# Minibinder variants against a RovC-like DNA binding domain

The target was the bacterial T6SS transcription factor RovC-like DNA binding domain-containing protein.

Target sequence: MVRRPRPSPDPNIIACAPDVPELTDYDYTLFICYVRLLDAEKEGADWREVAKIVLKADPDRDFVYAKRCYDTHLARAHWMTKHGYRHLLREADDEW

Starting binder: SMSPREMREQKAEIAYYFLKHHIEIQGIPESFLRRYEEAKKKKSQREALLELVRNIDEYEAAQ

Folding the sequences together gives this model.
């Protein structure tokens, strides 16, 4: 039985978000960041500022890394709105 | 240092956020969210969210 990590306001962030049809432990730590990405996108925020502030990926230091980090994490956040919340709700309450 | 109850509440709020976002981008009537708020008064937040998902699934299937 796998216990899930807690959502974190300041998680360890990797270069490339998961691209699998299931929730991962990484996703659990990133839920708050995914929410922030979606809020910033809705407000029309500049992706460069969002990557720097939310993902700690400064495009002025490494443009390719920051762009990939932003794009994959935003895509994962969208997967959460389309599919991920169903997976989250199916897990038992005591597995967090 | 959150309690188990606070952790469950955070998890439910996170699920609610993603579900609300889905409702907004799909143009699903806001009345579904109001029904969720009423259901939450009678049952756990998780159970109310699962009911909301079922209602959304039925709505989308009928479109």
């Amino acid at each position: 039985m796998v216990r899930r990590p807690r959502p974190s306001p300041d998680p360890n962030i990797i270069a490339c978000a998961p691209d699998v049809p299931e929730l991962t432990d990484y996703d659990y730590t990133l839920f708050i960041c995914y929410v922030r990405l979606l809020d910033a996108e809705k407000e029309g925020a500049d992706w460069r500022e969002v990557a720097k502030i939310v993902l700690k990926a400064d495009p002025d230091r490494d443009f390719v890394y920051a762009k990939r980090c932003y794009d994959t994490h935003l895509a994962r956040a969208h997967w959460m709105t389309k599919h991920g919340y169903r997976h989250l709700l199916r897990e038992a309450d005591d597995e967090w | 240092s959150m309690s188990p109850r606070e952790m469950r509440e955070q998890k439910a709020e996170i699920a609610y956020y993603f579900l609300k976002h889905h409702i907004e981008i799909q143009g699903i009537p806001e009345s579904f969210l109001r029904r969720y708020e009423e259901a939450k008064k009678k049952k756990s937040q998780r159970e109310a969210l699962l009911e909301l998902v079922r209602n959304i699934d039925e709505y989308e299937a009928a479109q």

Nothing here was measured: structures and outcomes alike are computed predictions.

## 1. Leu19Lys/Glu24Arg

In the binder's first helix, Leu19 lay against target Tyr85, and Glu24 formed a salt bridge with target Lys42. Predicted binding weakened sharply, so the starting design remained the baseline. Lys19 hydrogen-bonded to Tyr85 but sat near target Arg86, while Arg24 only grazed Lys42. Both mutations put positive charge beside positive charge, a likely cost that could not be apportioned between them.

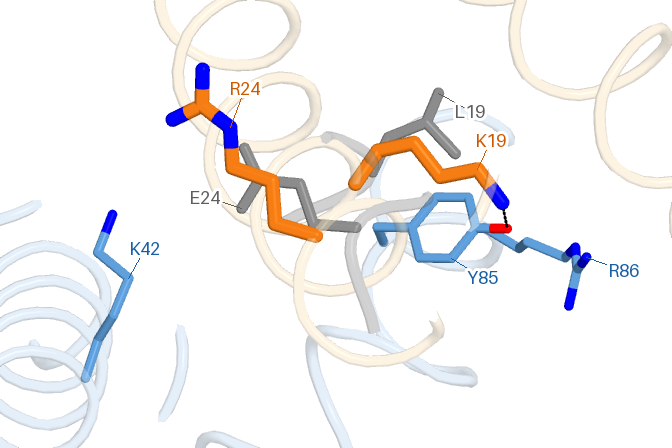
Leu19Lys/Glu24Arg, with old side chains gray, new ones orange, and target Lys42, Tyr85 and Arg86 blue. Each close-up shows one of several predicted models, with close polar atoms joined by dashes; the text counts only contacts that most of the models share.

## 2. His22Ala

Binder His22 hydrogen-bonded to the backbone of target Thr81 and leaned on Tyr85. According to the prediction, this mutant bound worse than the baseline. Alanine still touched both residues but lacked the hydrogen bond, and binder Phe18 lost contact with both, suggesting looser local packing.

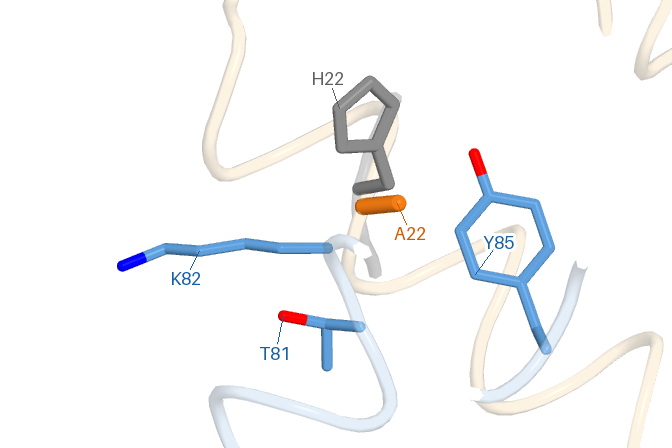
His22Ala beside target Thr81, Lys82 and Tyr85.

## 3. His22Thr

Threonine next replaced the same histidine beside target Thr81 and Tyr85. The mutant showed reduced binding in the model. Thr22 kept both the backbone hydrogen bond and the Tyr85 contact, so the size or shape of the histidine ring probably mattered too.

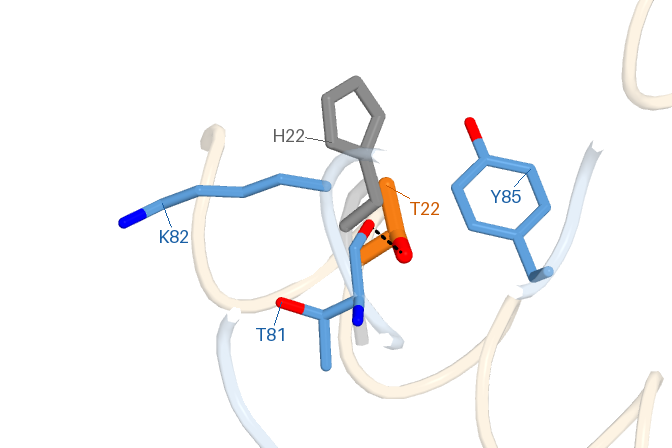
His22Thr with target Thr81, Lys82 and Tyr85.

## 4. Leu19Asp

Aspartate replaced the binder leucine resting on target Tyr85. The model suggested far lower affinity than before. It could not place the binder reliably, leaving no contacts to interpret, but a short, charged side chain is plausibly a poor partner for an aromatic surface.

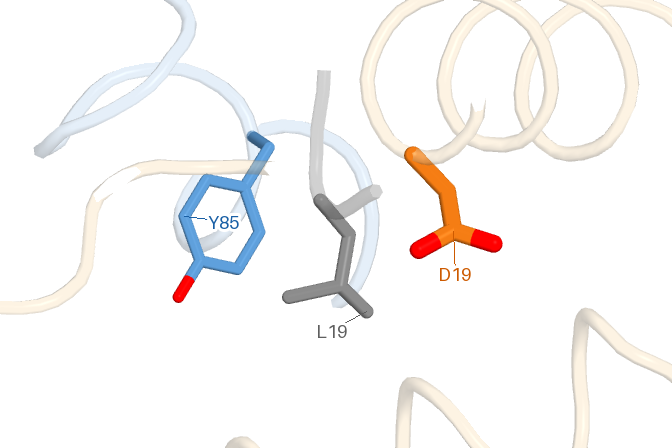
Leu19Asp beside target Tyr85.

## 5. Ile25Thr

Ile25, further along the binder's first helix, had no consistent contact with the target. With threonine there, the binder was predicted to bind about as strongly, and the baseline kept isoleucine. Threonine found no lasting partner either, which probably explains the tolerance.

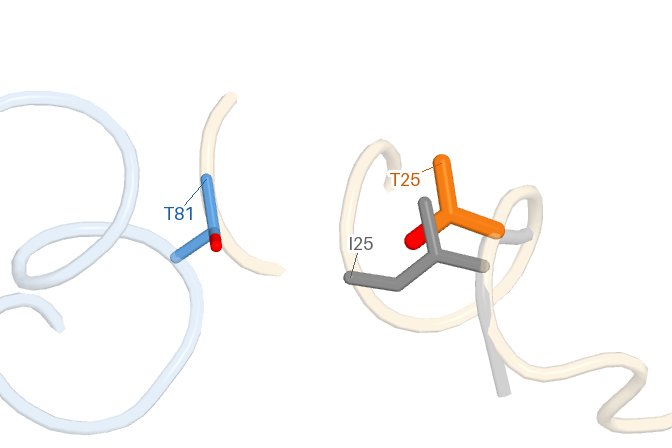
Ile25Thr with target Thr81.

## 6. Leu19Phe

This mutation exchanged binder Leu19, against target Tyr85, for a larger aromatic residue. Computed binding weakened relative to the baseline. Phe19 still met Tyr85, but contacts shifted elsewhere: binder Met7 gained target Trp96, while binder Gln10 lost target Pro7. Hydrophobicity alone seemed insufficient, and leucine's shape may simply fit better.

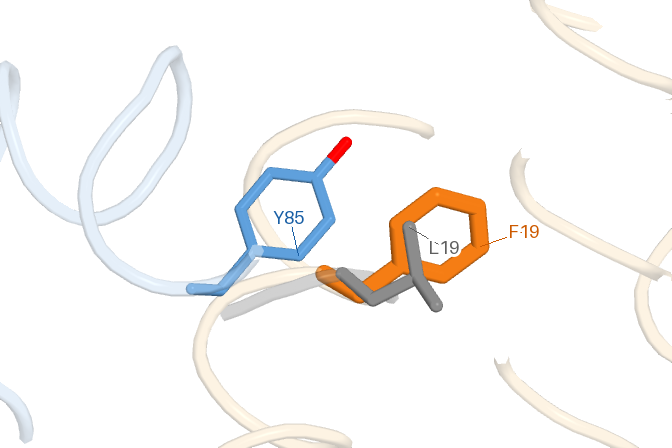
Leu19Phe next to target Tyr85.

## 7. Ile14Tyr

Ile14, midway along the binder's first helix, touched target Pro7, Phe31 and Leu88. The prediction had this mutant binding better, and it became the baseline. Tyr14 kept Pro7 and Phe31 and traded Leu88 for target Ile32, while the hydrogen bond to target Asp39 passed from binder Tyr17 to His21. A broad ring probably covered this nonpolar patch better than a branched chain.

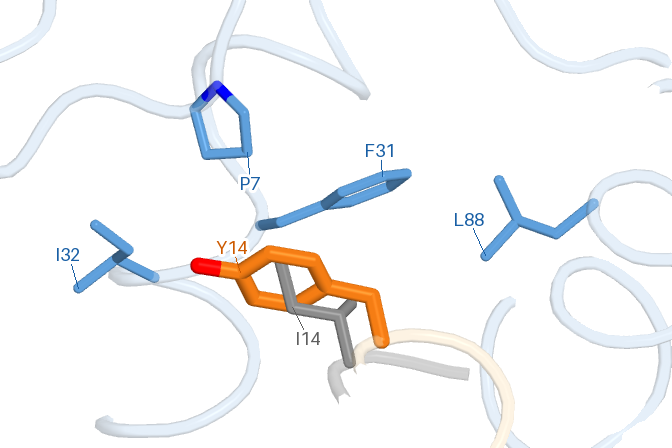
Ile14Tyr among target Pro7, Phe31, Ile32 and Leu88.

## 8. Tyr14Phe

This mutation removed the hydroxyl from binder Tyr14, which lay against target Pro7, Phe31 and Ile32. The mutant showed essentially unchanged predicted binding, and tyrosine stayed. Phe14 held the same partners and added target Val35, suggesting that the ring mattered more than the hydroxyl.

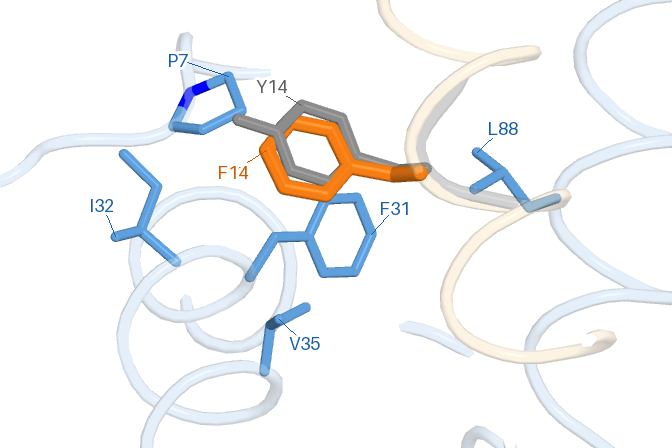
Tyr14Phe with target Pro7, Phe31, Ile32 and Val35.

## 9. Arg46Tyr

In the binder's third helix, Arg46 made a salt bridge to target Asp93, hydrogen-bonded to the Leu89 backbone and touched Ala92. The model left affinity about where it was, so arginine was retained. Tyr46 contacted the same residues and hydrogen-bonded to Asp93, apparently compensating for the lost charge pair.

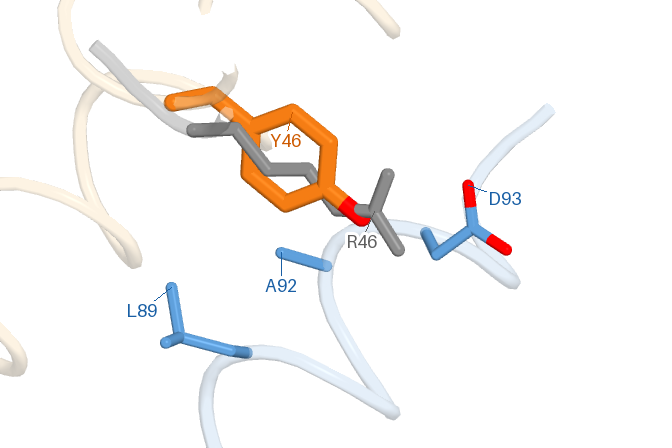
Arg46Tyr beside target Leu89, Ala92 and Asp93.

## 10. Ala15Leu/Arg46Asn

Binder Ala15 sat against target Leu88 and Leu89, while Arg46 reached target Leu89, Ala92 and Asp93. Bearing both mutations, the binder was expected to bind less strongly. Leu15 added target Tyr85, but Asn46 merely brushed Leu89, and binder Leu49 lost its hold on that residue. Crowding at position 15, the shorter reach at 46, or both could have been responsible.

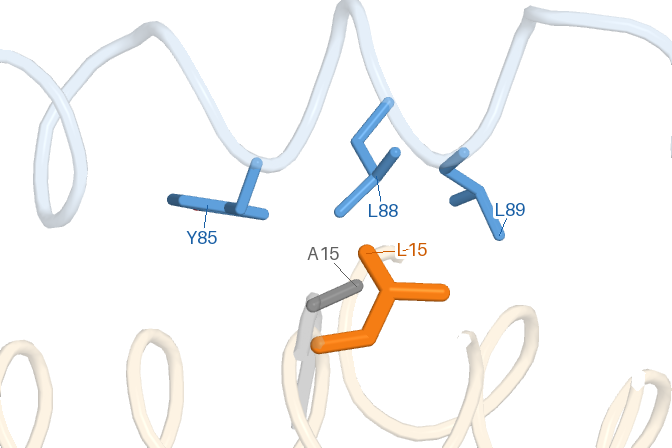
Ala15Leu with target Tyr85, Leu88 and Leu89.

## 11. Phe18Val

Phe18, on the binder's first helix, nestled among target Phe31, Tyr34, Val35, Leu38, Met80 and Thr81. Predicted binding fell far below the baseline. No trustworthy arrangement of the complex emerged, but valine was presumably too small to fill this largely hydrophobic pocket.

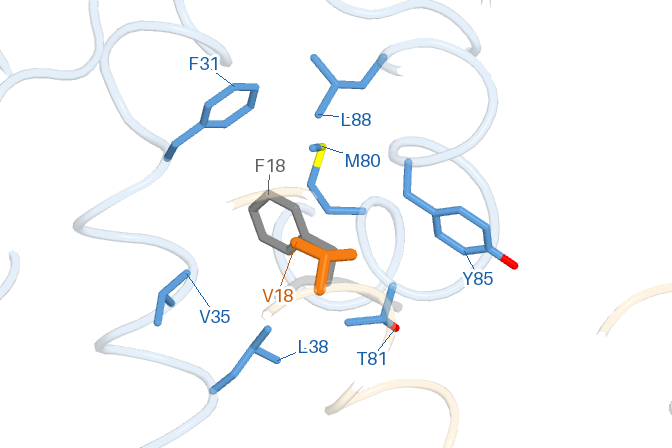
Phe18Val among target Phe31, Val35, Leu38, Met80 and Thr81.

## 12. Gln10Met

Gln10, early in the binder's first helix, touched target Pro7. According to the prediction, the mutant bound better than the baseline, and Met10 was carried forward alongside Tyr14. Methionine kept Pro7 and also reached target Tyr28 and Phe31. Its flexible, nonpolar chain likely suited those rings better than a polar amide.

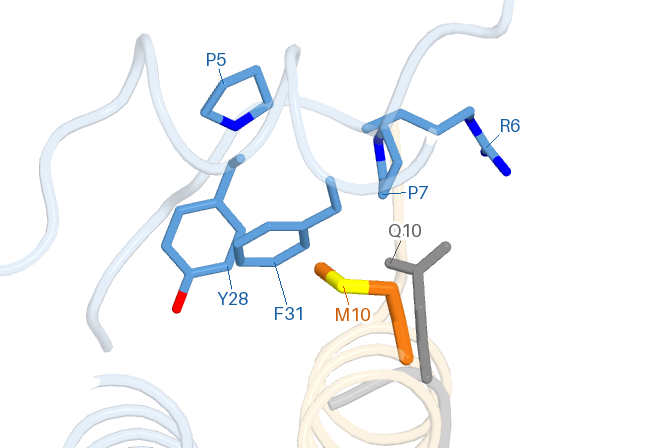
Gln10Met with target Pro7, Tyr28 and Phe31.

## 13. Ile56Val

Ile56, in the binder's third helix, made no persistent target contact. The mutant showed about the same modelled binding, and the baseline stood. Val56 also stayed off the interface, and although target Asp39 switched from binder His21 back to Tyr17, the exchange appeared neutral.

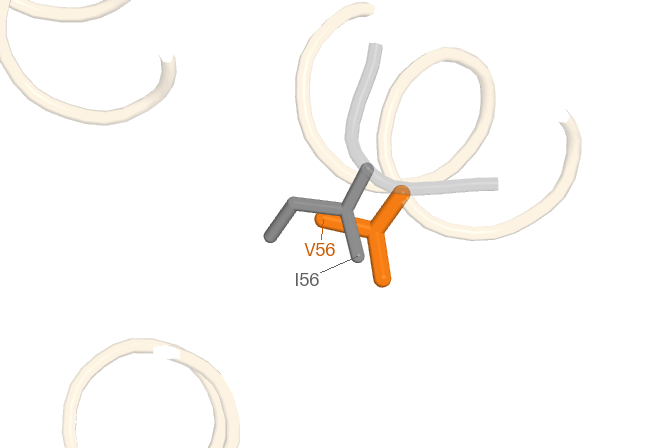
Ile56Val, with no target residue near enough to draw.

## 14. Tyr14Phe with Met10 present

In the current baseline, binder Tyr14 still rested on target Pro7, Phe31 and Ile32. The model suggested that phenylalanine left affinity much as before, and tyrosine was kept. Phe14 again added target Val35, reinforcing the inference that the hydroxyl was dispensable.

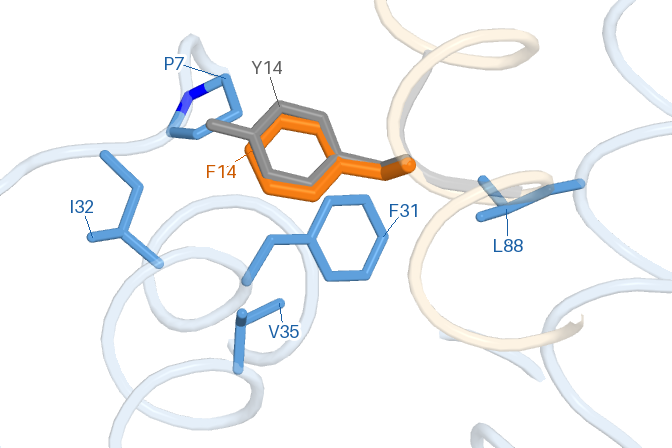
Tyr14Phe among target Pro7, Phe31, Ile32 and Val35.

## 15. Lys11Leu

Lys11, on the binder's first helix, ran along target Tyr28, Leu88 and Ala92 and formed salt bridges with Glu91 and Glu95. With leucine there, the binder was predicted to bind less strongly. Leu11 preserved the nonpolar contacts but lost both glutamates, so lysine's charged tip was probably what it lacked.

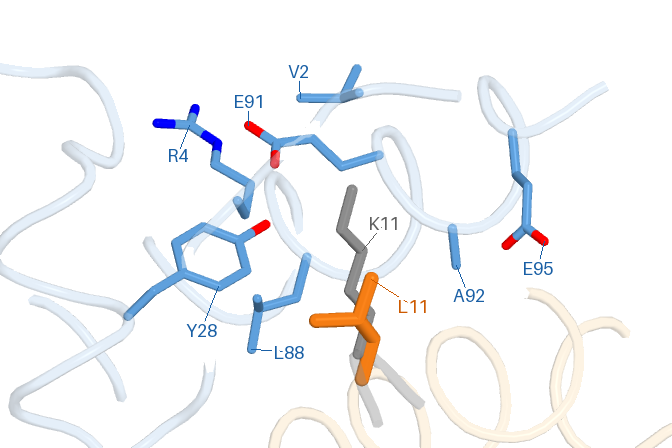
Lys11Leu with target Tyr28, Leu88, Glu91, Ala92 and Glu95.

## 16. Arg8Lys

A turn earlier, binder Arg8 touched target Ala92, Glu95 and Trp96, its backbone hydrogen-bonding to Glu95. Computed binding was about level with the baseline, which kept arginine. Lys8 only skimmed Ala92 and Glu95, implying that these peripheral contacts contributed little.

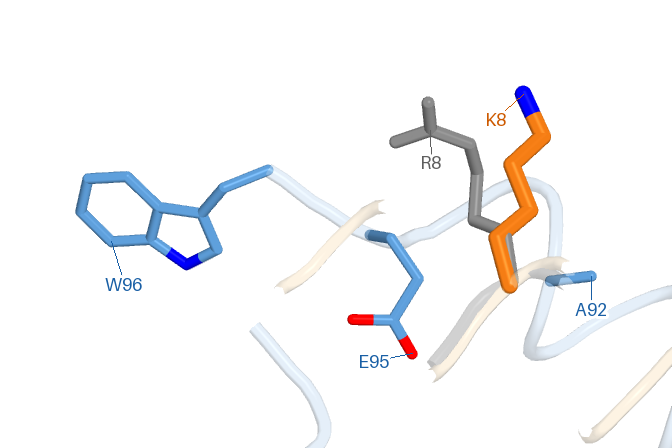
Arg8Lys near target Ala92, Glu95 and Trp96.

## 17. Ala12Leu/Ile56Val

Neither Ala12 in the binder's first helix nor Ile56 in its third had a steady target partner. The prediction had this mutant binding better than the baseline, and both mutations were kept. Leu12 reached target Ala92, while Val56 remained out of contact. Since Ile56Val alone had been neutral, leucine's added hydrophobic contact was the likelier cause, though Ala12Leu was never tested separately.

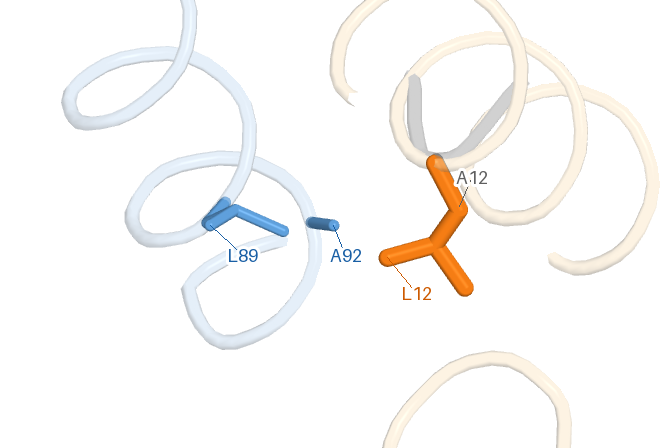
Ala12Leu beside target Leu89 and Ala92.

## The best design and what the target favors

The best design carried Gln10Met/Ala12Leu/Ile14Tyr/Ile56Val and was predicted to bind far better than the start.

Final binder: SMSPREMREMKLEYAYYFLKHHIEIQGIPESFLRRYEEAKKKKSQREALLELVRNVDEYEAAQ

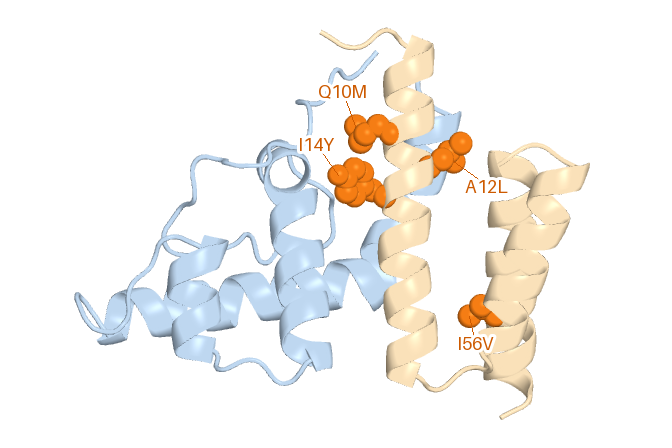
The final complex, with the target pale blue, the binder pale orange and side chains that differ from the start as orange spheres.

The predictions favor a binder whose first helix presents a fitted hydrophobic face. That means phenylalanine at 18 for the pocket around target Phe31, Val35 and Met80, tyrosine or phenylalanine at 14 beside target Pro7, methionine at 10 reaching target Tyr28, and leucine at 19 against target Tyr85. Leucine at 12 probably helps as well.

Around that face, they favor binder His22 at the target's Thr81 backbone, Lys11 paired with target Glu91 and Glu95, and probably a side chain at 46 long enough to bond with target Asp93. Binder positions 8, 25 and 56 tolerated the changes tried. The predictions argue against shrinking 18 or 22, removing the charge at 11, and putting charge or an aromatic ring at 19. Less certainly, they also disfavor adding positive charge opposite target Lys42 and Arg86.